Scientist: A phenylalanine, next to a tryptophan in a loop, is the landmark of this site. The target is a fascin domain-containing protein from Xylariales, possibly just one domain of it: MDNPWENEDNASIASPDTAAVYTPIHTTEQHVPSRDDPSGARDSVGSAPVPGGTYMIRHQASGNMLSLEQGQLKLRSSPQSGNHWNCIQNHGYFGFIETVSGNFLGRDGNYGFRAEARLHLLREWFIVTRAGDEGYHLQSPHWFSLRWVGIGEDGQTLIDVASIDHAALWKFVEL

The starting design is a 66-residue minibinder: QSQEELNKIPAKFLKSMGKKFKKEFAGEGEDESEDEKMKKMEKFAKRQLKNLPPELKQLQQQQQQQ

Predicted structure:
């Protein structure tokens, strides 16, 4: 009785493009800026945020920006303000401070997120993890365990999620 | 030093705090609201930050040199 799960040498699996009535977009997927282009790094997957830098935090799937408007944390397509976040790092944890309010992004204590804290404590701790070439995940402690940041059903609010399969993908756009 | 390797240090610290928190506050929480629990967690975390393990101290120094 051997391991029927061990055949990962599927490199020879020819793609069944034979059914590709959708073709091919022989364009978009490769219009991506060159991989050596410095500006391309910000446009495709971007780099991880660097402490000291200021970023817009873009939700990859929607293109919307994380914004704090009138005390409300939302994803916005055309934010007027509240969408610039200073990046810091303490004790290995990232923190994100909205530049106008001075408030830290953090947990609201009910599986959601808000920006109301003035200090970088447990609720305002984040781990930034690269997700291949798709962007970054954000993780936040919940009861001293890391969970991911996701998007609520309204498409505008942040929620925590227990599975990476539901984690939102983010890009940090340097200003 | 990749960000994934650097992330292991704070993640290990978080797990260690969780074990200590559960041990120190065992038997509490039945009468507590979520807000009371959260305040205890934050106070506990502040206390743990006063006695950082060497790995976190080194990481903090690197970040202050940015």
């Amino acid at each position: 009785m051997d391991n029927p799960w061990e055949n990962e040498d599927n490199a020879s699996i020819a793609s069944p493009d034979t059914a590709a009535v959708y073709t091919p977009i022989h364009t978009t997927e490769q219009h991506v800026p060159s991989r050596d282009d410095p500006s391309g790094a910000r446009d495709s997957v971007g780099s991880a945020p660097v402490p000291g830098g200021t970023y817009m935090i873009r939700h990859q799937a929607s293109g919307n920006m994380l914004s704090l408007e009138q005390g409300q944390l939302k994803l916005r397509s055309s934010p007027q303000s509240g969408n610039h976040w200073n990046c810091i790092q303490n004790h290995g944890y990232f923190g994100f401070i909205e530049t106008v309010s001075g408030n830290f992004l953090g947990r609201d204590g009910n599986y959601g997120f808000r920006a109301e804290a003035r200090l970088h404590l447990l609720r305002e701790w984040f781990i930034v993890t690269r997700a291949g070439d798709e962007g970054y995940h954000l993780q936040s402690p919940h009861w001293f365990s890391l969970r991911w940041v996701g998007i609520g059903e309204d498409g505008q609010t942040l929620i925590d999620v227990a599975s990476i399969d539901h984690a939102a993908l983010w890009k940090f756009v340097e200003l | 030093q990749s960000q994934e390797e650097l992330n292991k240090i704070p993640a290990k610290f978080l797990k260690s705090m969780g074990k200590k928190f559960k041990k120190e506050f065992a038997g509490e929480g039945e009468d507590e609201s979520e807000d009371e629990k959260m305040k205890k967690m934050e106070k506990f975390a502040k206390r743990q930050l006063k006695n950082l393990p060497p790995e976190l101290k080194q990481l903090q120094q690197q970040q202050q040199q940015q």

Colleague: That landmark is target F144, surrounded by the binder's first two helices, while the third lies along target Q89 to G92. Every structure here is predicted and every effect comes from comparing those predictions, so nothing is measured.

Scientist: What does Q60M, in the binder's third helix, do?

Colleague: It brings a large predicted loss. The glutamine rests against target N90 and H91, hydrogen bonding to N90 and the H91 backbone. Methionine has similar reach but cannot replace those bonds, which may be why the binder has no reliable placement.

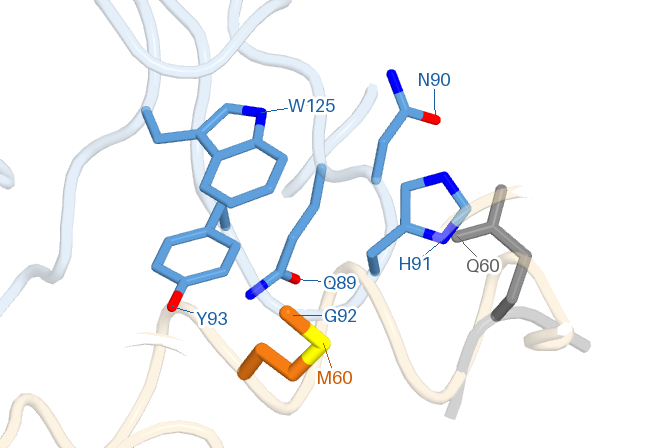
Q60M overlaid on the earlier pose near target N90 and H91, with the old side chain gray, the new one orange and target residues blue. Only one of the repeated predictions is pictured each time, with dashes for its possible hydrogen bonds; a bond that most other predictions lack is treated as absent in the text.

Scientist: And M38E, in the second helix?

Colleague: That is expected to reduce affinity. Methionine lies against target R123; glutamate keeps that contact and forms salt bridges with R123 and R107, while binder P10 loses touch with target I127. Burying a charge may cost more than the bridges repay, but the contacts don't settle it.

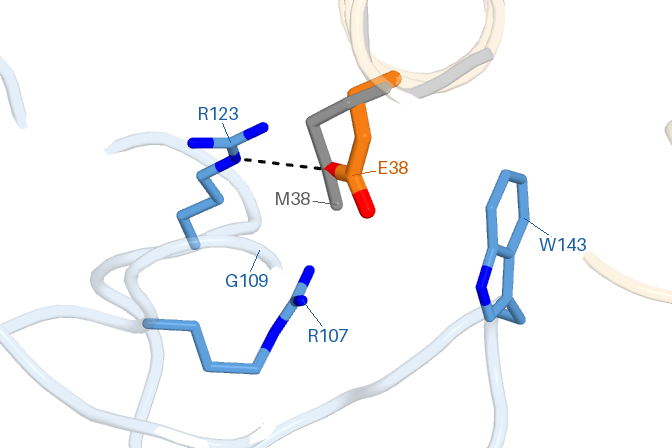
M38E with target R107, R123 and W143.

Scientist: How does L56N fare, in the third helix?

Colleague: The variant is far less likely to bind, by the model. Leucine sits against target H91, and with asparagine no dependable pose emerges. The histidine probably favors a nonpolar cover, and asparagine also suits helices poorly.

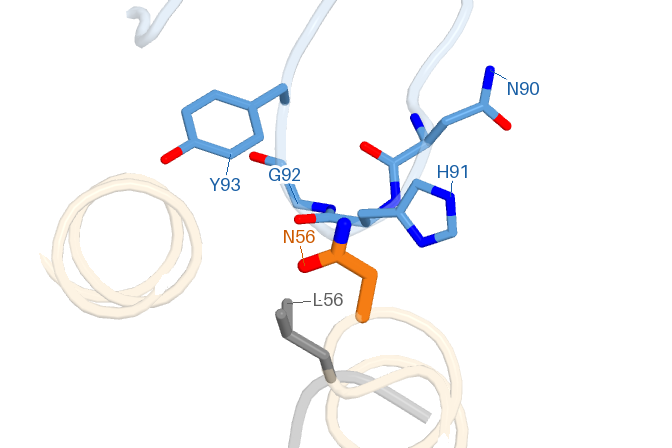
L56N overlaid on the earlier pose, beside target N90, H91 and G92.

Scientist: What about Q60Y?

Colleague: A large predicted loss, with the binder's position left uncertain. Tyrosine can hydrogen bond, but its rigid ring is unlikely to put the hydroxyl where the amide meets target N90 and H91. Together with methionine, this suggests both shape and polarity matter here.

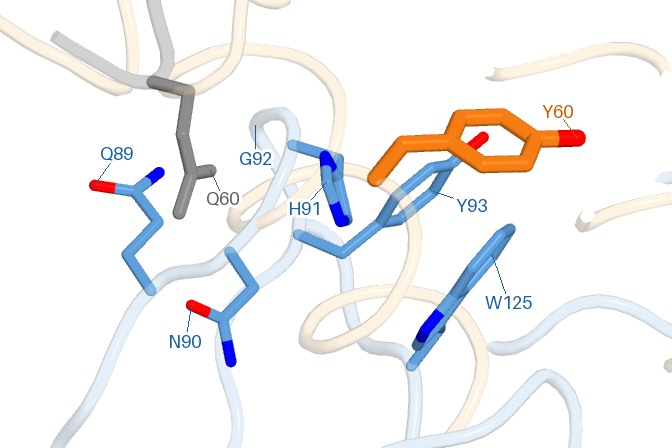
Q60Y overlaid on the earlier pose, beside target N90, H91 and G92.

Scientist: What happens with E42Q, in the second helix?

Colleague: Affinity is expected to fall. The salt bridge to target R123 gives way to simple contact with L122 and R123, the binder shifts, and its Q60 no longer leans on target N90. Since glutamine is nearly the same shape, the missing charge is the likely cause.

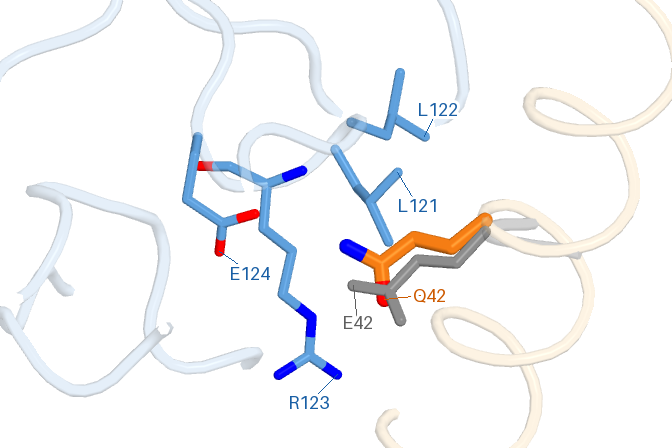
E42Q with target L122 and R123, the old binder overlaid on the new pose.

Scientist: And Q66W, at the binder's C-terminus?

Colleague: Predicted binding is essentially unchanged. The glutamine has no consistent partner, and tryptophan only grazes target Q89, presumably burying too little to matter. The starting design remains the running best.

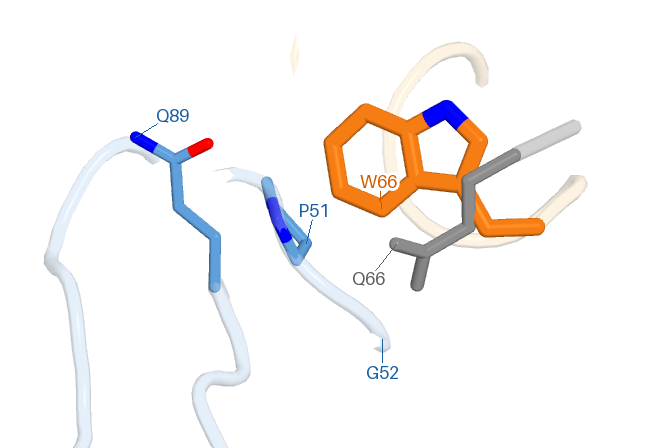
Q66W near target P51 and Q89.

Scientist: What does E42Y give?

Colleague: It is expected to reduce affinity sharply, and the complex has no trustworthy pose. A ring can stack against arginine, but evidently does not stand in for the salt bridge to target R123. Both replacements here remove the negative charge, and tyrosine's bulk may add to the damage.

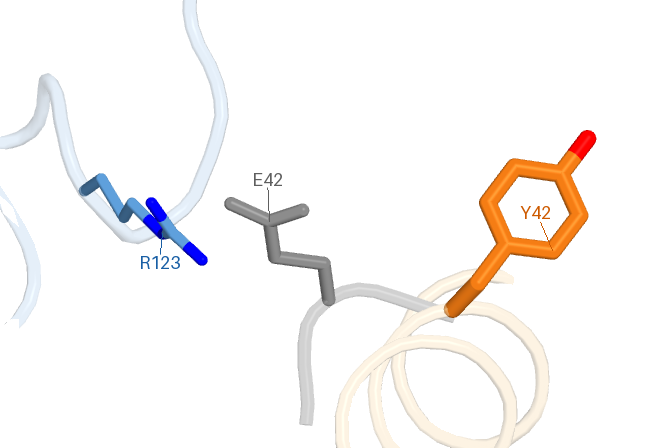
E42Y overlaid on the earlier pose, beside target R123.

Scientist: How about E34F, near the start of the second helix?

Colleague: By the model, binding becomes much less likely. The glutamate only brushes target W143, and with phenylalanine the binder cannot be placed with confidence. So faint a contact doesn't explain so large an effect.

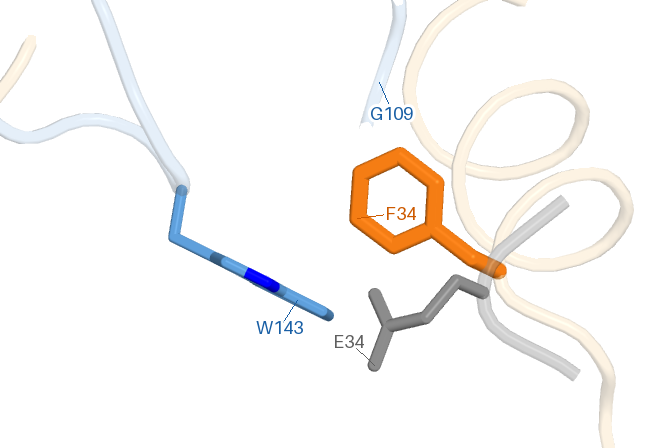
E34F overlaid on the earlier pose, near target G109 and W143.

Scientist: And G18M, in the first helix?

Colleague: That step is a predicted loss. Glycine makes glancing contact with target F144, and the methionine variant has no well-defined pose. Having no side chain may be what leaves room for the target's ring.

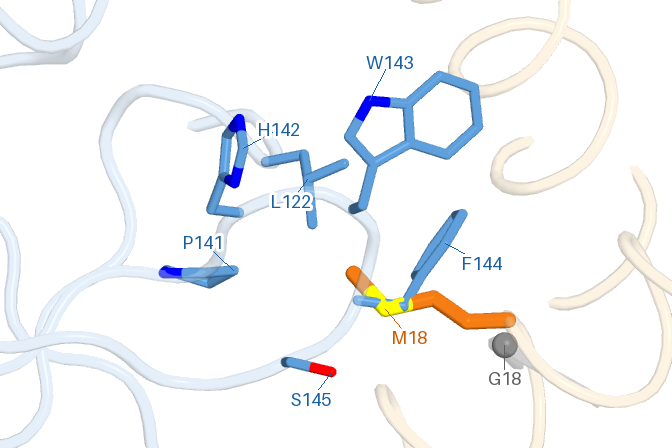
G18M overlaid on the earlier pose, near target W143 and F144.

Scientist: What comes of M41A, in the second helix?

Colleague: A large predicted gain, so it becomes the running best. Methionine contacts target L122, W143 and F144, whereas alanine keeps just the aromatics. Binder L14 trades target S145 for W125, L59 leaves target G92, Q60 loses its hydrogen bond to target N90, and E42 comes near the like-charged target E124. Those changes hardly look favorable by themselves, so my inference is that the smaller side chain lets the helices seat better around the aromatic loop.

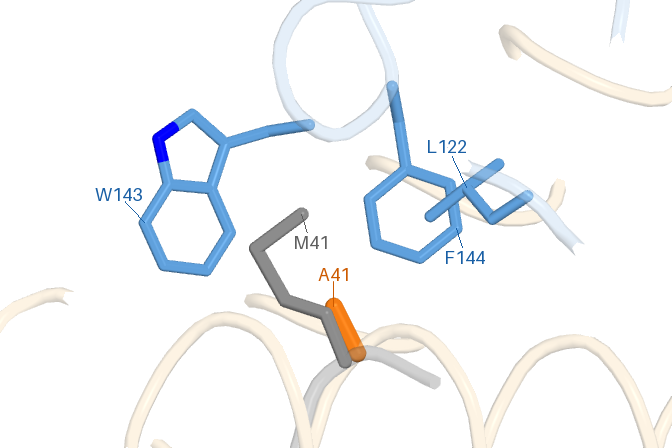
M41A with target L122, W143 and F144.

Scientist: With that carried forward, what does F44A do in the same helix?

Colleague: It makes the design far less likely to bind, by the model. The phenylalanine lies against target F144, and alanine leaves the docking unresolved. A methyl group probably cannot supply the nonpolar surface of a ring, whether for the target or the binder's own core.

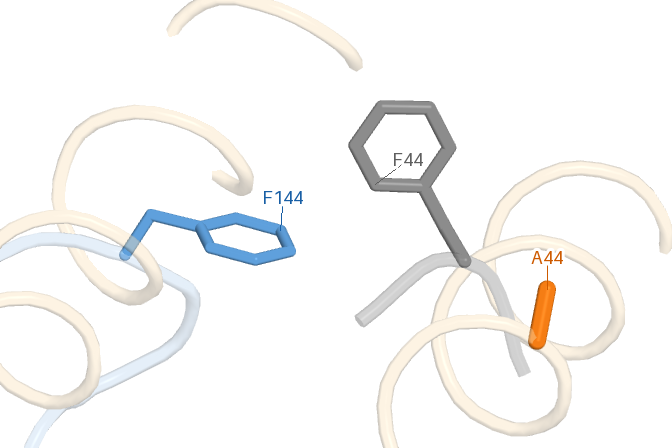
F44A overlaid on the earlier pose, beside target F144.

Scientist: And its neighbor, with A45E?

Colleague: Expected affinity drops steeply. Alanine lightly touches target W125 and F144, and no convincing pose is found with glutamate. A longer, charged side chain would probably be crowded and stripped of water between those rings.

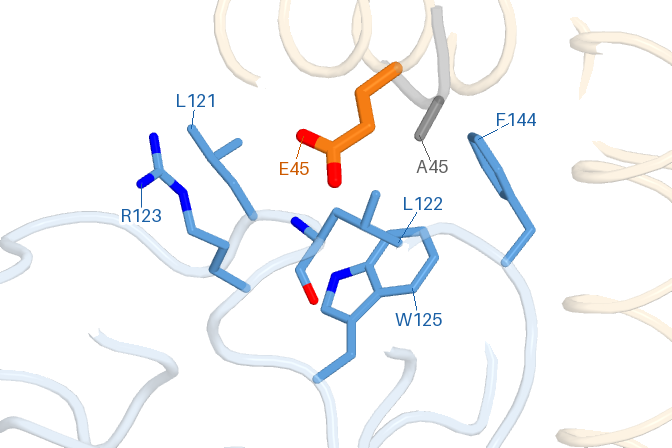
A45E overlaid on the earlier pose, near target L122, W125 and F144.

Scientist: How does E4Y turn out, early in the first helix?

Colleague: The predicted loss is large. In the running best, this glutamate hydrogen bonds to the backbone of target R130; with tyrosine, the binder's placement is unreliable. The carboxylate may help hold that end of the helix, though this is only an inference.

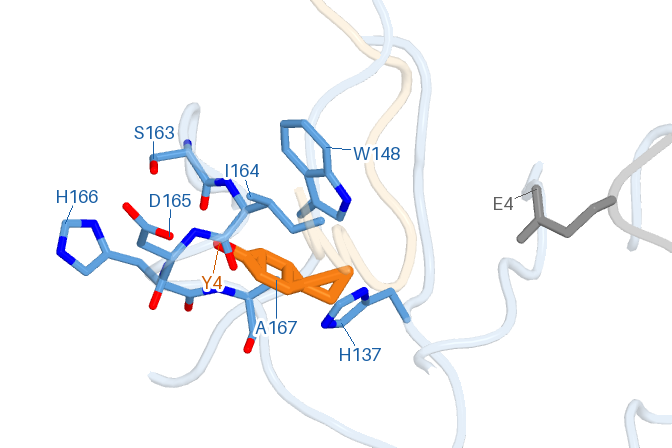
E4Y overlaid on the earlier pose, with target H137, W148 and S163 to A167.

Scientist: What about A11F, further along that helix?

Colleague: The design is about as likely to bind as before, by the model. Alanine skims target I127 and L146, while phenylalanine settles against L146. Binder L14 also gains target Y93, E34 hydrogen bonds to target H142, and A45 presses on target F144. The added contacts bring no clear predicted benefit, so alanine stays.

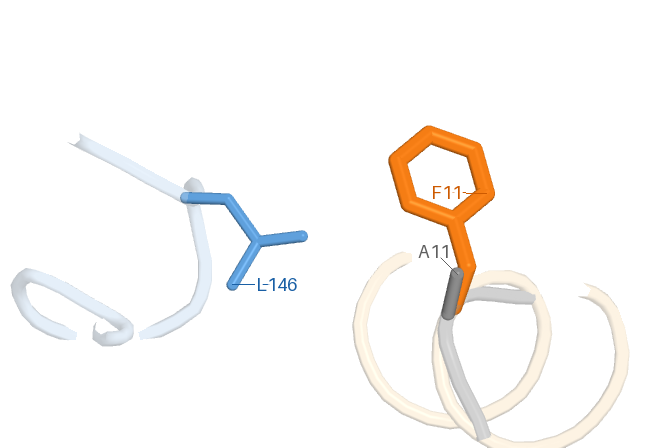
A11F with target L146, the old binder overlaid on the new pose.

Scientist: And P10S, just before it?

Colleague: That is expected to enhance affinity, and it joins M41A in the running best. Proline contacts target G92, Y93 and I127, with a backbone hydrogen bond to Y93. Serine gives up I127, keeps both interactions with Y93 and adds a hydrogen bond to the G92 backbone. The pose shifts, and binder A45 now rests on target W125. The new bond may help, as may removing a proline from a helix.

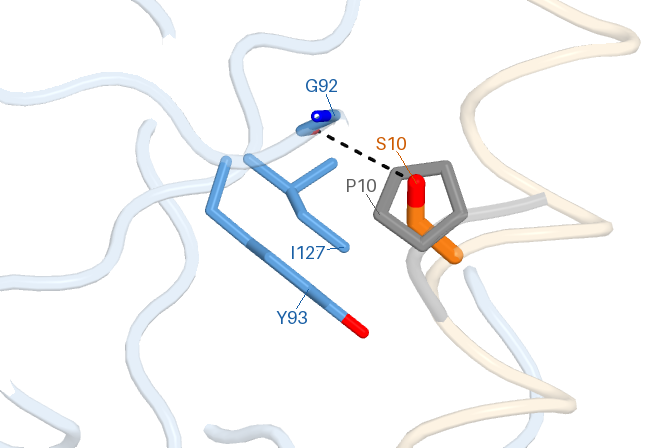
P10S with target G92, Y93 and I127, the old binder overlaid on the new pose.

Scientist: Which design is best overall?

Colleague: P10S+M41A, with a confidently modelled interface and a large predicted gain over the start: QSQEELNKISAKFLKSMGKKFKKEFAGEGEDESEDEKMKKAEKFAKRQLKNLPPELKQLQQQQQQQ

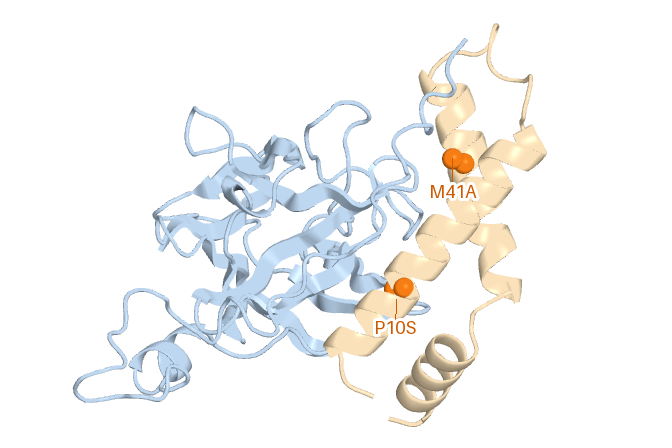
The whole final complex, with the target pale blue, the binder pale orange and the changed side chains at 10 and 41 as orange spheres.

Scientist: So what does this target want from a binder?

Colleague: The predictions favor a closely fitted nonpolar surface around target W125, W143 and F144. Binder L14, M17 and F21 line it, though they are untested, alongside alanines at 41 and 45. Glycine at 18 and phenylalanine at 44 are preferred to the replacements tried. Near target R123, the model favors methionine at binder 38 and a negative charge at 42. Along target H91 to Y93, it favors leucine at 56, with glutamine at 60 and serine at 10 bonding to the target's backbone.

Avoid bulk at binder 18 and 41, glutamate at 38 and 45, and aromatic rings in place of E4, E34, E42 or Q60. Larger rings at 11 and 66 are tolerated, but offer no predicted advantage.